Engineer: The target is a glutaredoxin domain-containing protein from Alphaproteobacteria: MGVEIYTKDSCMFCKKAKEMFQENGIPYQEHDVSTVAKFKAMQDRITGAKTVPQIIIDGHLIGGFEVLDAHKEAIFAKLKKTRASG

The starting nanobody is: QVQLVESGGGLVQSGDSLRLSCTASGRISSFDFLGWYRQAPGKRRELVADINSDGMLYYADSVKGRFTISRDNTKDTVYLQMNSLKPEDTAVYYCNAVSLEPYRTYWGKGTQVTVSS

Backbone model:
Amino acid sequence: MGVEIYTKDSCMFCKKAKEMFQENGIPYQEHDVSTVAKFKAMQDRITGAKTVPQIIIDGHLIGGFEVLDAHKEAIFAKLKKTRASG
Amino acid sequence: QVQLVESGGGLVQSGDSLRLSCTASGRISSFDFLGWYRQAPGKRRELVADINSDGMLYYADSVKGRFTISRDNTKDTVYLQMNSLKPEDTAVYYCNAVSLEPYRTYWGKGTQVTVSS
Repeated sequence: MGVEIYTKDSCMFCKKAKEMFQENGIPYQEHDVSTVAKFKAMQDRITGAKTVPQIIIDGHLIGGFEVLDAHKEAIFAKLKKTRASG
Repeated sequence: QVQLVESGGGLVQSGDSLRLSCTASGRISSFDFLGWYRQAPGKRRELVADINSDGMLYYADSVKGRFTISRDNTKDTVYLQMNSLKPEDTAVYYCNAVSLEPYRTYWGKGTQVTVSS
């Protein structure tokens, strides 16, 4: 399992989220949803998603940037711990 | 599956106090973070207050000194005591719970708080 981030090209919070994962050395898969069709496909997989970014960790939805930012220290500490042992 | 139900919102005057409650259908001691967010019309939802599993507290600068988050694990309930309310505090307030193992996020449906001048 890994980290997945749904993003759009001109999305400031998407850039900030990616920078957080990069600065912490955590690899992630990016899903660009800048087209209407791709955004709709994201909504089919993530019920209720209305904005980007949407962040999935180990197959589970964490949510958007506000949740990531609010809990970033705990989230990245756990990610680094699980990555280090594996 | 956990459900979160907020109560205690209402219409009050500037300077009044309100206490919000959020009751969970499961054990709140199992979450890594319990918190309150709020969303005013036309604004983004913002974190207001948060308590982690270690008991560490966070407050947004705009509410620091006026709001207090607490929890009662025996009642599976999280509280937000809101004192010295201002019109700027008018918003829908949402209860939020986050676990990190597995990663899960839960939201309540929200309770309206309206502060008139």

Analyst: All structures and effects on binding described here are computed predictions, not laboratory measurements.

Engineer: With each chain numbered sequentially, the first step is R104T in the binder's CDR3, where R104 grazes target H60. What happens?

Analyst: Predicted binding is weaker, and the variant has no reliable pose. So faint a contact does not readily explain the loss.

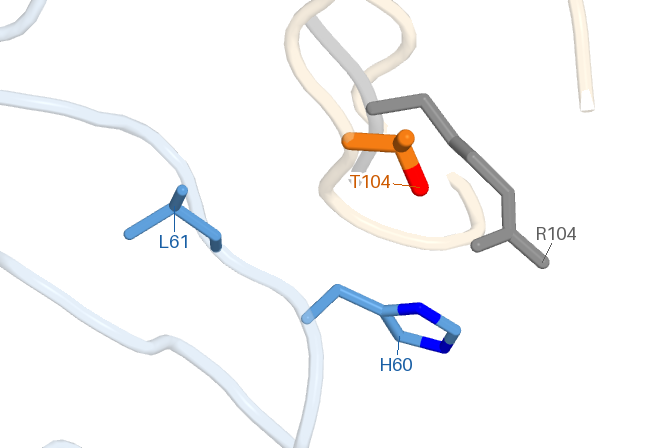
R104T beside target H60 and L61, with the old side chain gray, the new one orange and target residues blue. Dashes in these pictures mark polar contacts in a single prediction; the discussion ignores those that don't recur across predictions.

Engineer: V98, also in CDR3, lightly brushes target V67 and H71. What does V98H do?

Analyst: It is expected to reduce affinity. The new contacts are uncertain, but a larger, polar ring may fit poorly against this partly hydrophobic surface.

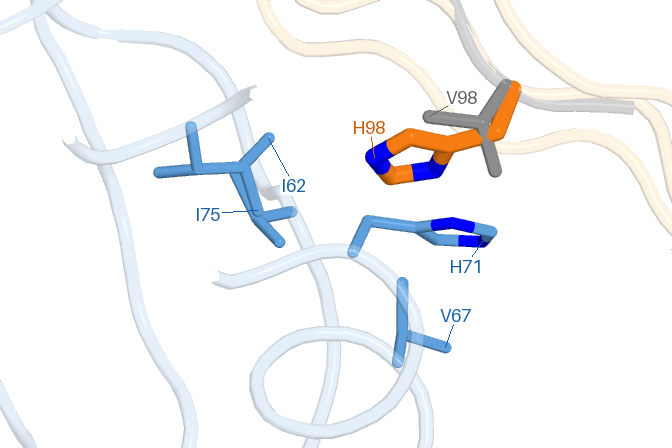
V98H overlaid on the earlier pose, with target I62, V67, H71 and I75.

Engineer: Y103 in CDR3 rests against target I57, H60, I62 and K78. How does Y103S fare?

Analyst: It is expected to be a weaker binder. No dependable pose emerges, and serine is probably too small to replace the ring against the isoleucines.

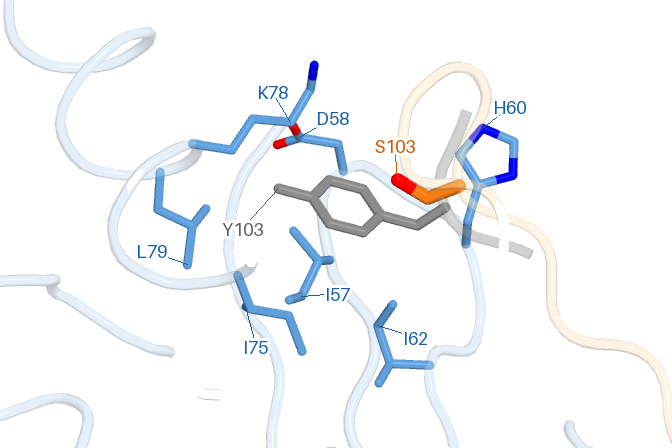
Y103S overlaid on the earlier pose, near target I57, H60, I62 and K78.

Engineer: And Y103E, replacing the same ring?

Analyst: Predicted binding is much weaker. The placement is unresolved, but glutamate would likely lose the ring's packing and bring a charge into a hydrophobic patch.

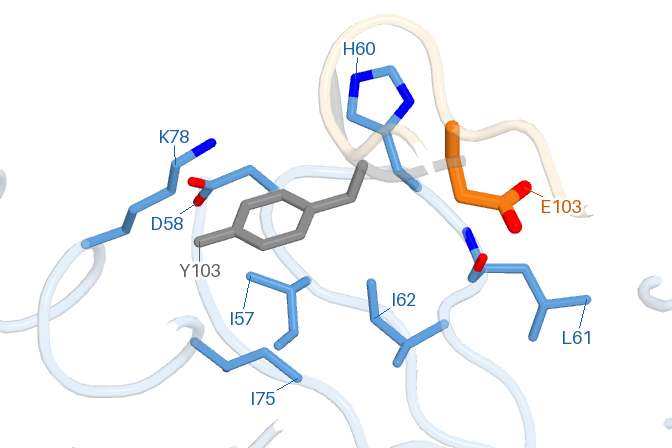
Y103E with target I57, D58, H60, I62 and K78.

Engineer: T105 in CDR3 hydrogen-bonds to the backbone of target I62. What about T105M?

Analyst: This mutation is expected to reduce affinity, so the starting design remains the current lead. There is no trustworthy pose, though methionine may be too long to sit so near the target's strand.

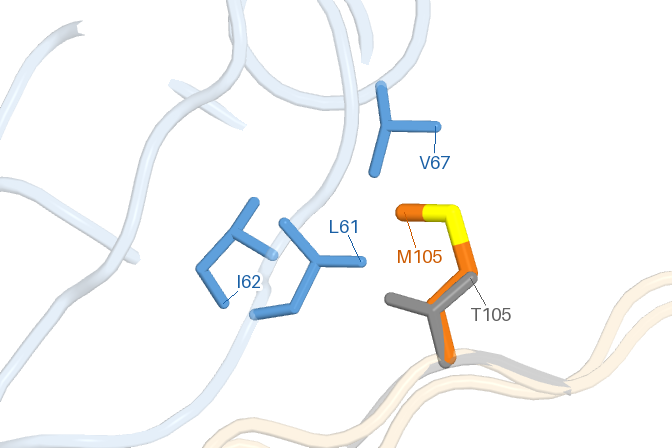
T105M overlaid on the earlier pose, with target L61, I62 and V67.

Engineer: What does Y103F do to the ring lying against target I57, H60, I62 and K78?

Analyst: Predicted binding is stronger, and this becomes the current lead. F103 keeps target I57, I62 and K78, leaves H60, and reaches I75 and L79. Without its hydroxyl, the ring probably settles more easily among these hydrophobic strand and helix residues.

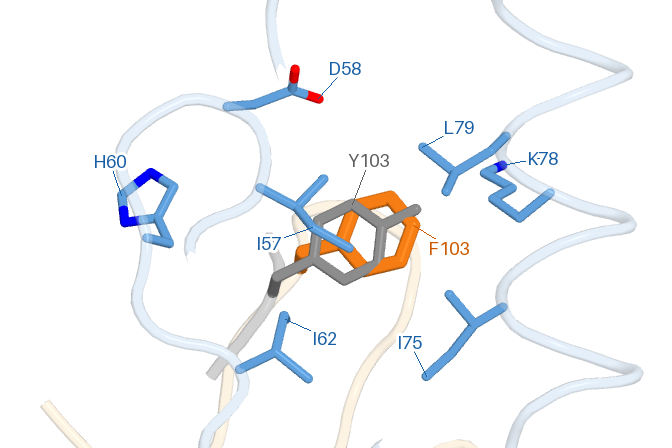
Y103F among target I57, H60, I62, I75, K78 and L79.

Engineer: In the current lead, P102 of CDR3 has no consistent contact with the target. How does P102I compare?

Analyst: It is expected to enhance affinity and is carried forward with Y103F. I102 leans on target H60, and binder T105 gains a backbone-to-backbone hydrogen bond with target L61. In exchange, binder E101 stops packing against target K78, and F103 loses target I62 and I75. Replacing the rigid proline may let the loop align with the target's strand.

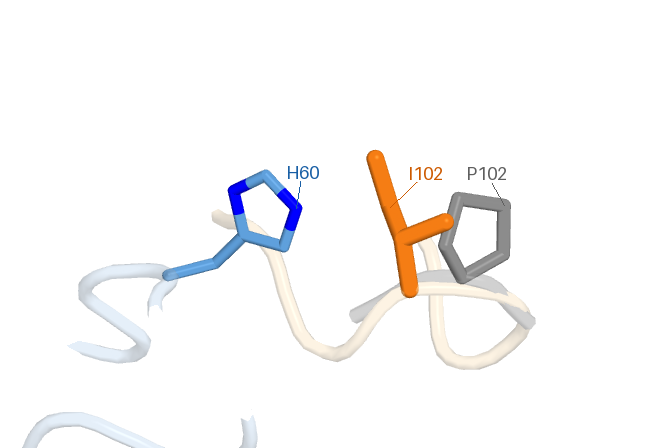
P102I beside target H60.

Engineer: L100 in CDR3 sits against target A74 and I75. What comes of L100F?

Analyst: It is expected to be a much weaker binder. The complex is poorly defined, and a rigid ring may not fit this helix surface as leucine does.

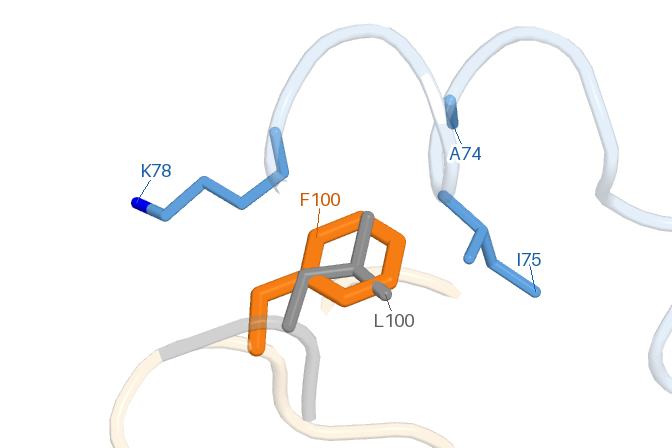
L100F overlaid on the earlier pose, with target A74, I75 and K78.

Engineer: In CDR1, F33 covers target H71 and A74. What is the effect of F33L?

Analyst: Predicted binding is far weaker, with no convincing pose. Leucine is still hydrophobic, which suggests that the flat aromatic face matters against the target's histidine and alanine.

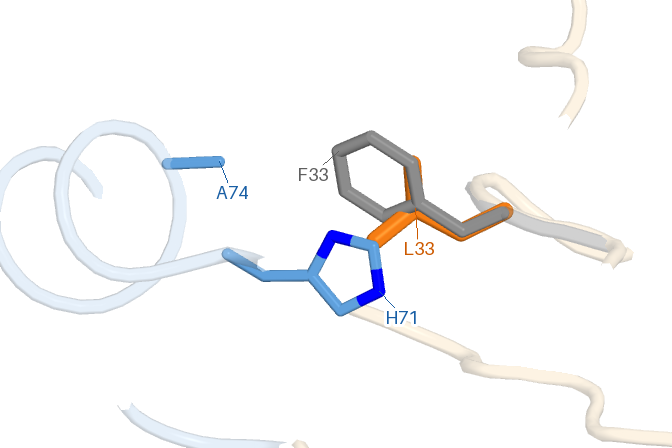
F33L overlaid on the earlier pose, with target H71 and A74.

Engineer: Binder T105 now pairs its backbone with target L61, while touching I62 and hydrogen-bonding to that residue's backbone. What about T105G?

Analyst: It is expected to enhance affinity greatly, and it joins P102I/Y103F in the current lead. G105 keeps only the backbone bond to target L61, but binder V98 and F103 now both press against target I62. Removing the side chain probably lets the loop draw closer, outweighing the contacts threonine supplies.

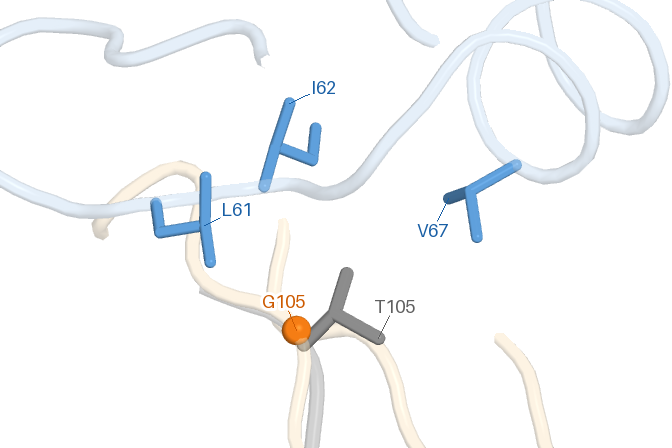
T105G with target L61, I62 and V67.

Engineer: The next step is G105E, at the glycine bonded to the backbone of target L61. How does it fare?

Analyst: Predicted binding is much weaker. The variant cannot be placed reliably. As with methionine, a long side chain may crowd the strand, and this one adds a charge.

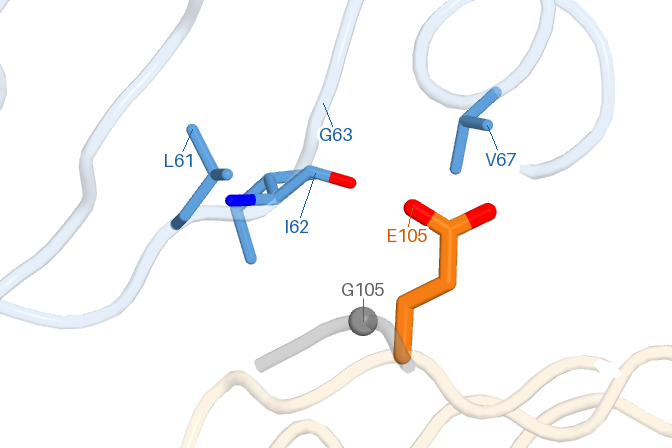
G105E with target L61, I62, G63 and V67.

Engineer: Binder L100 still contacts target A74 and I75. What does L100F do now that the current lead carries G105?

Analyst: Again it is expected to reduce affinity sharply, leaving the pose uncertain. The change at 105 apparently makes no room for a ring here.

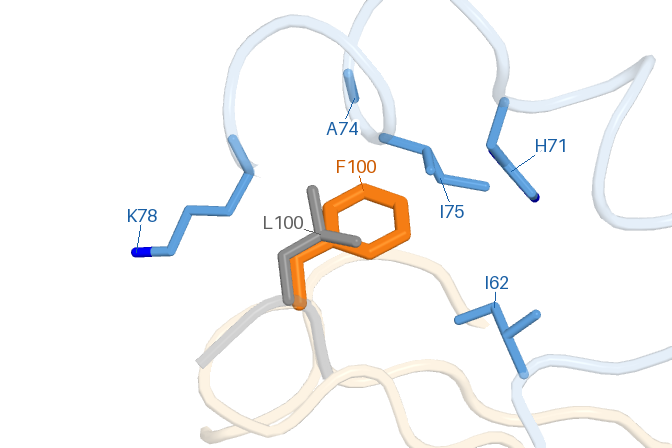
L100F with target I62, H71, A74, I75 and K78.

Engineer: D50 in CDR2 only skims target H71. What happens with D50S?

Analyst: It is expected to be a weaker binder. Serine makes the same marginal contact with H71, so the contacts do not explain the difference.

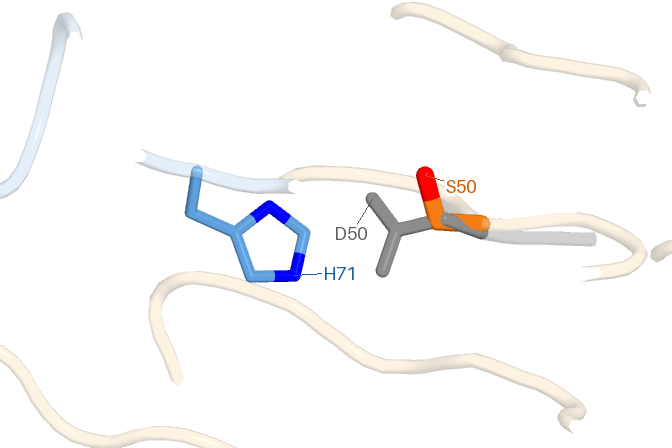
D50S beside target H71.

Engineer: What about L100E, at the leucine facing target A74 and I75?

Analyst: Predicted binding is far weaker. No clear arrangement emerges, but these nonpolar target side chains would offer a carboxylate little to make up for the water it sheds.

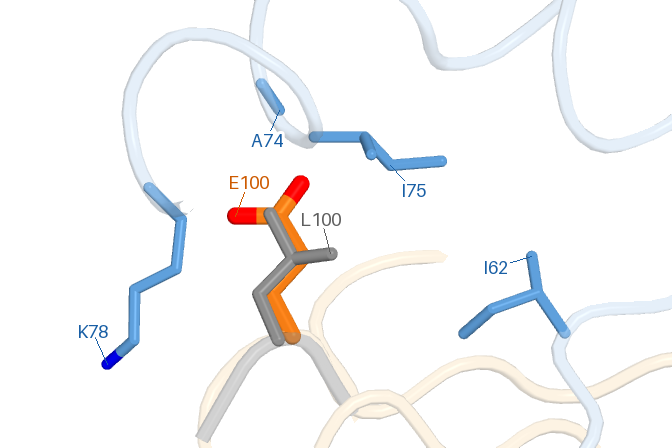
L100E with target I62, A74, I75 and K78.

Engineer: And L100W, against the same pair?

Analyst: That is expected to reduce affinity greatly too, and its contacts are unresolved. Taken with phenylalanine and glutamate, it suggests that this site needs a hydrophobic side chain of moderate size.

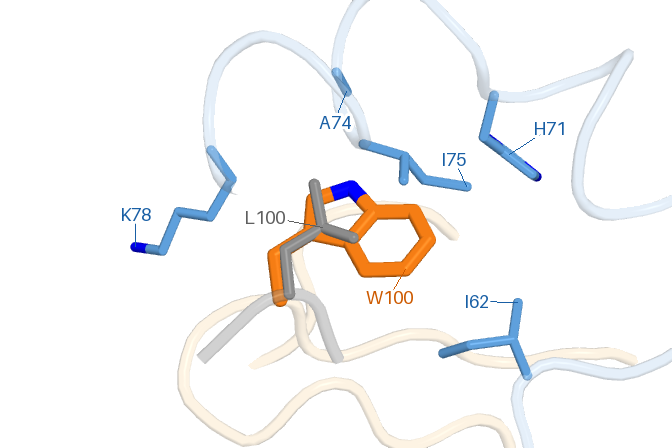
L100W with target I62, H71, A74, I75 and K78.

Engineer: Binder F103 now nestles among target I57, I62, K78 and L79. What does F103E do?

Analyst: It is expected to be a much weaker binder, and it lacks a dependable pose. Any attraction to target K78 seems unable to repay the loss of hydrophobic packing.

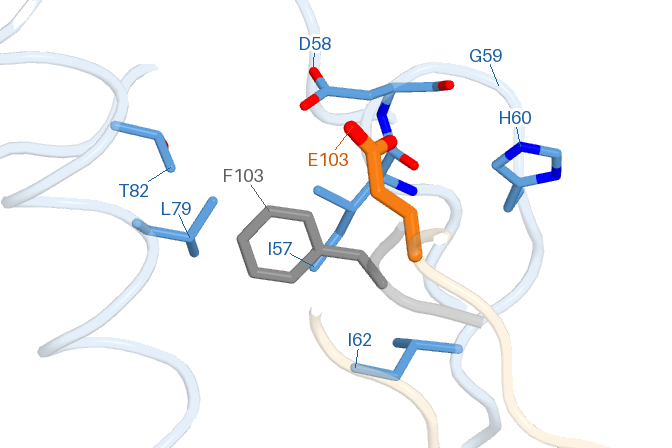
F103E overlaid on the earlier pose, near target I57, D58, I62 and L79.

Engineer: How does F103D fare in that same patch?

Analyst: Predicted binding is again much weaker, with the placement in doubt. Aspartate probably shares glutamate's charge penalty while filling even less of the ring's space.

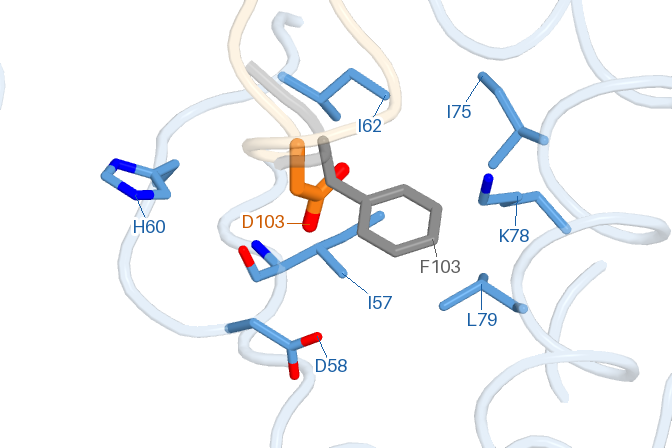
F103D overlaid on the earlier pose, near target I57, I62, K78 and L79.

Engineer: What about F33Y, at the CDR1 ring over target H71 and A74?

Analyst: Predicted binding is about the same, and the current lead keeps F33. Tyrosine meets the same target residues, so the ring appears to be what counts, with the hydroxyl simply tolerated.

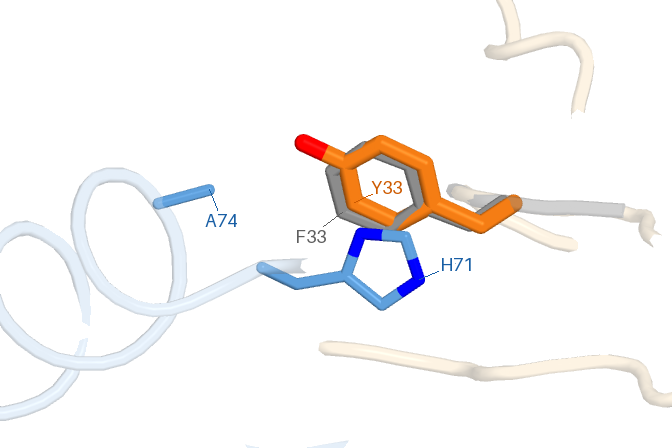
F33Y with target H71 and A74.

Engineer: Which design comes out best overall?

Analyst: The one carrying P102I/Y103F/T105G, which is expected to be a much stronger binder than the start and has a confidently predicted interface: QVQLVESGGGLVQSGDSLRLSCTASGRISSFDFLGWYRQAPGKRRELVADINSDGMLYYADSVKGRFTISRDNTKDTVYLQMNSLKPEDTAVYYCNAVSLEIFRGYWGKGTQVTVSS

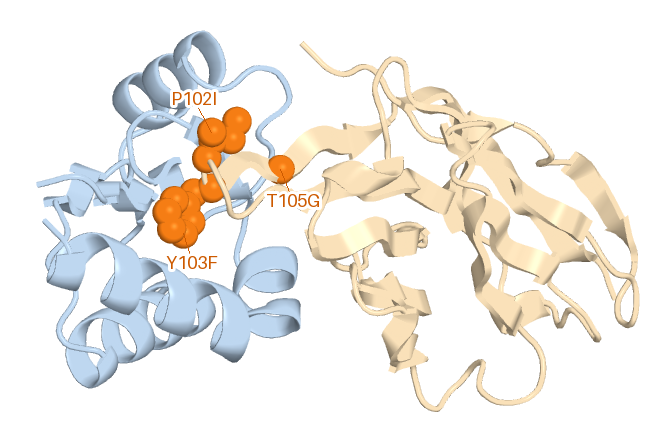
The final complex, with the target pale blue, the binder pale orange and the side chains changed by P102I/Y103F/T105G as orange spheres.

Engineer: What does this target want from a binder?

Analyst: The predictions favor a CDR3 that lies close along the target's H60 to I62 strand and covers the neighboring hydrophobic helix surface. On the binder, that means glycine at 105, with its backbone bonded to target L61, and phenylalanine at 103, against target I57, I62, K78 and L79. They also favor isoleucine at 102 against target H60, valine at 98 against target I62, leucine at 100 against target A74 and I75, and phenylalanine or tyrosine at 33 over target H71 and A74.

Around these, binder E101 forms a modelled salt bridge with target K78. The framework contributes too: R45 pairs with target E66, Y37 meets target E66 and V67, W107 meets target V67, and R44 meets target F13. No step varies these binder residues, so their importance is untested. Binder R104 and D50 seem worth keeping, although the reasons are unclear.

The predictions disfavor small polar or acidic residues at 103, bulky rings or glutamate at 100, long side chains at 105, histidine at 98 and loss of the ring at 33. Fit appears to matter more than added bulk, and removing a side chain can improve predicted binding when it lets other residues pack.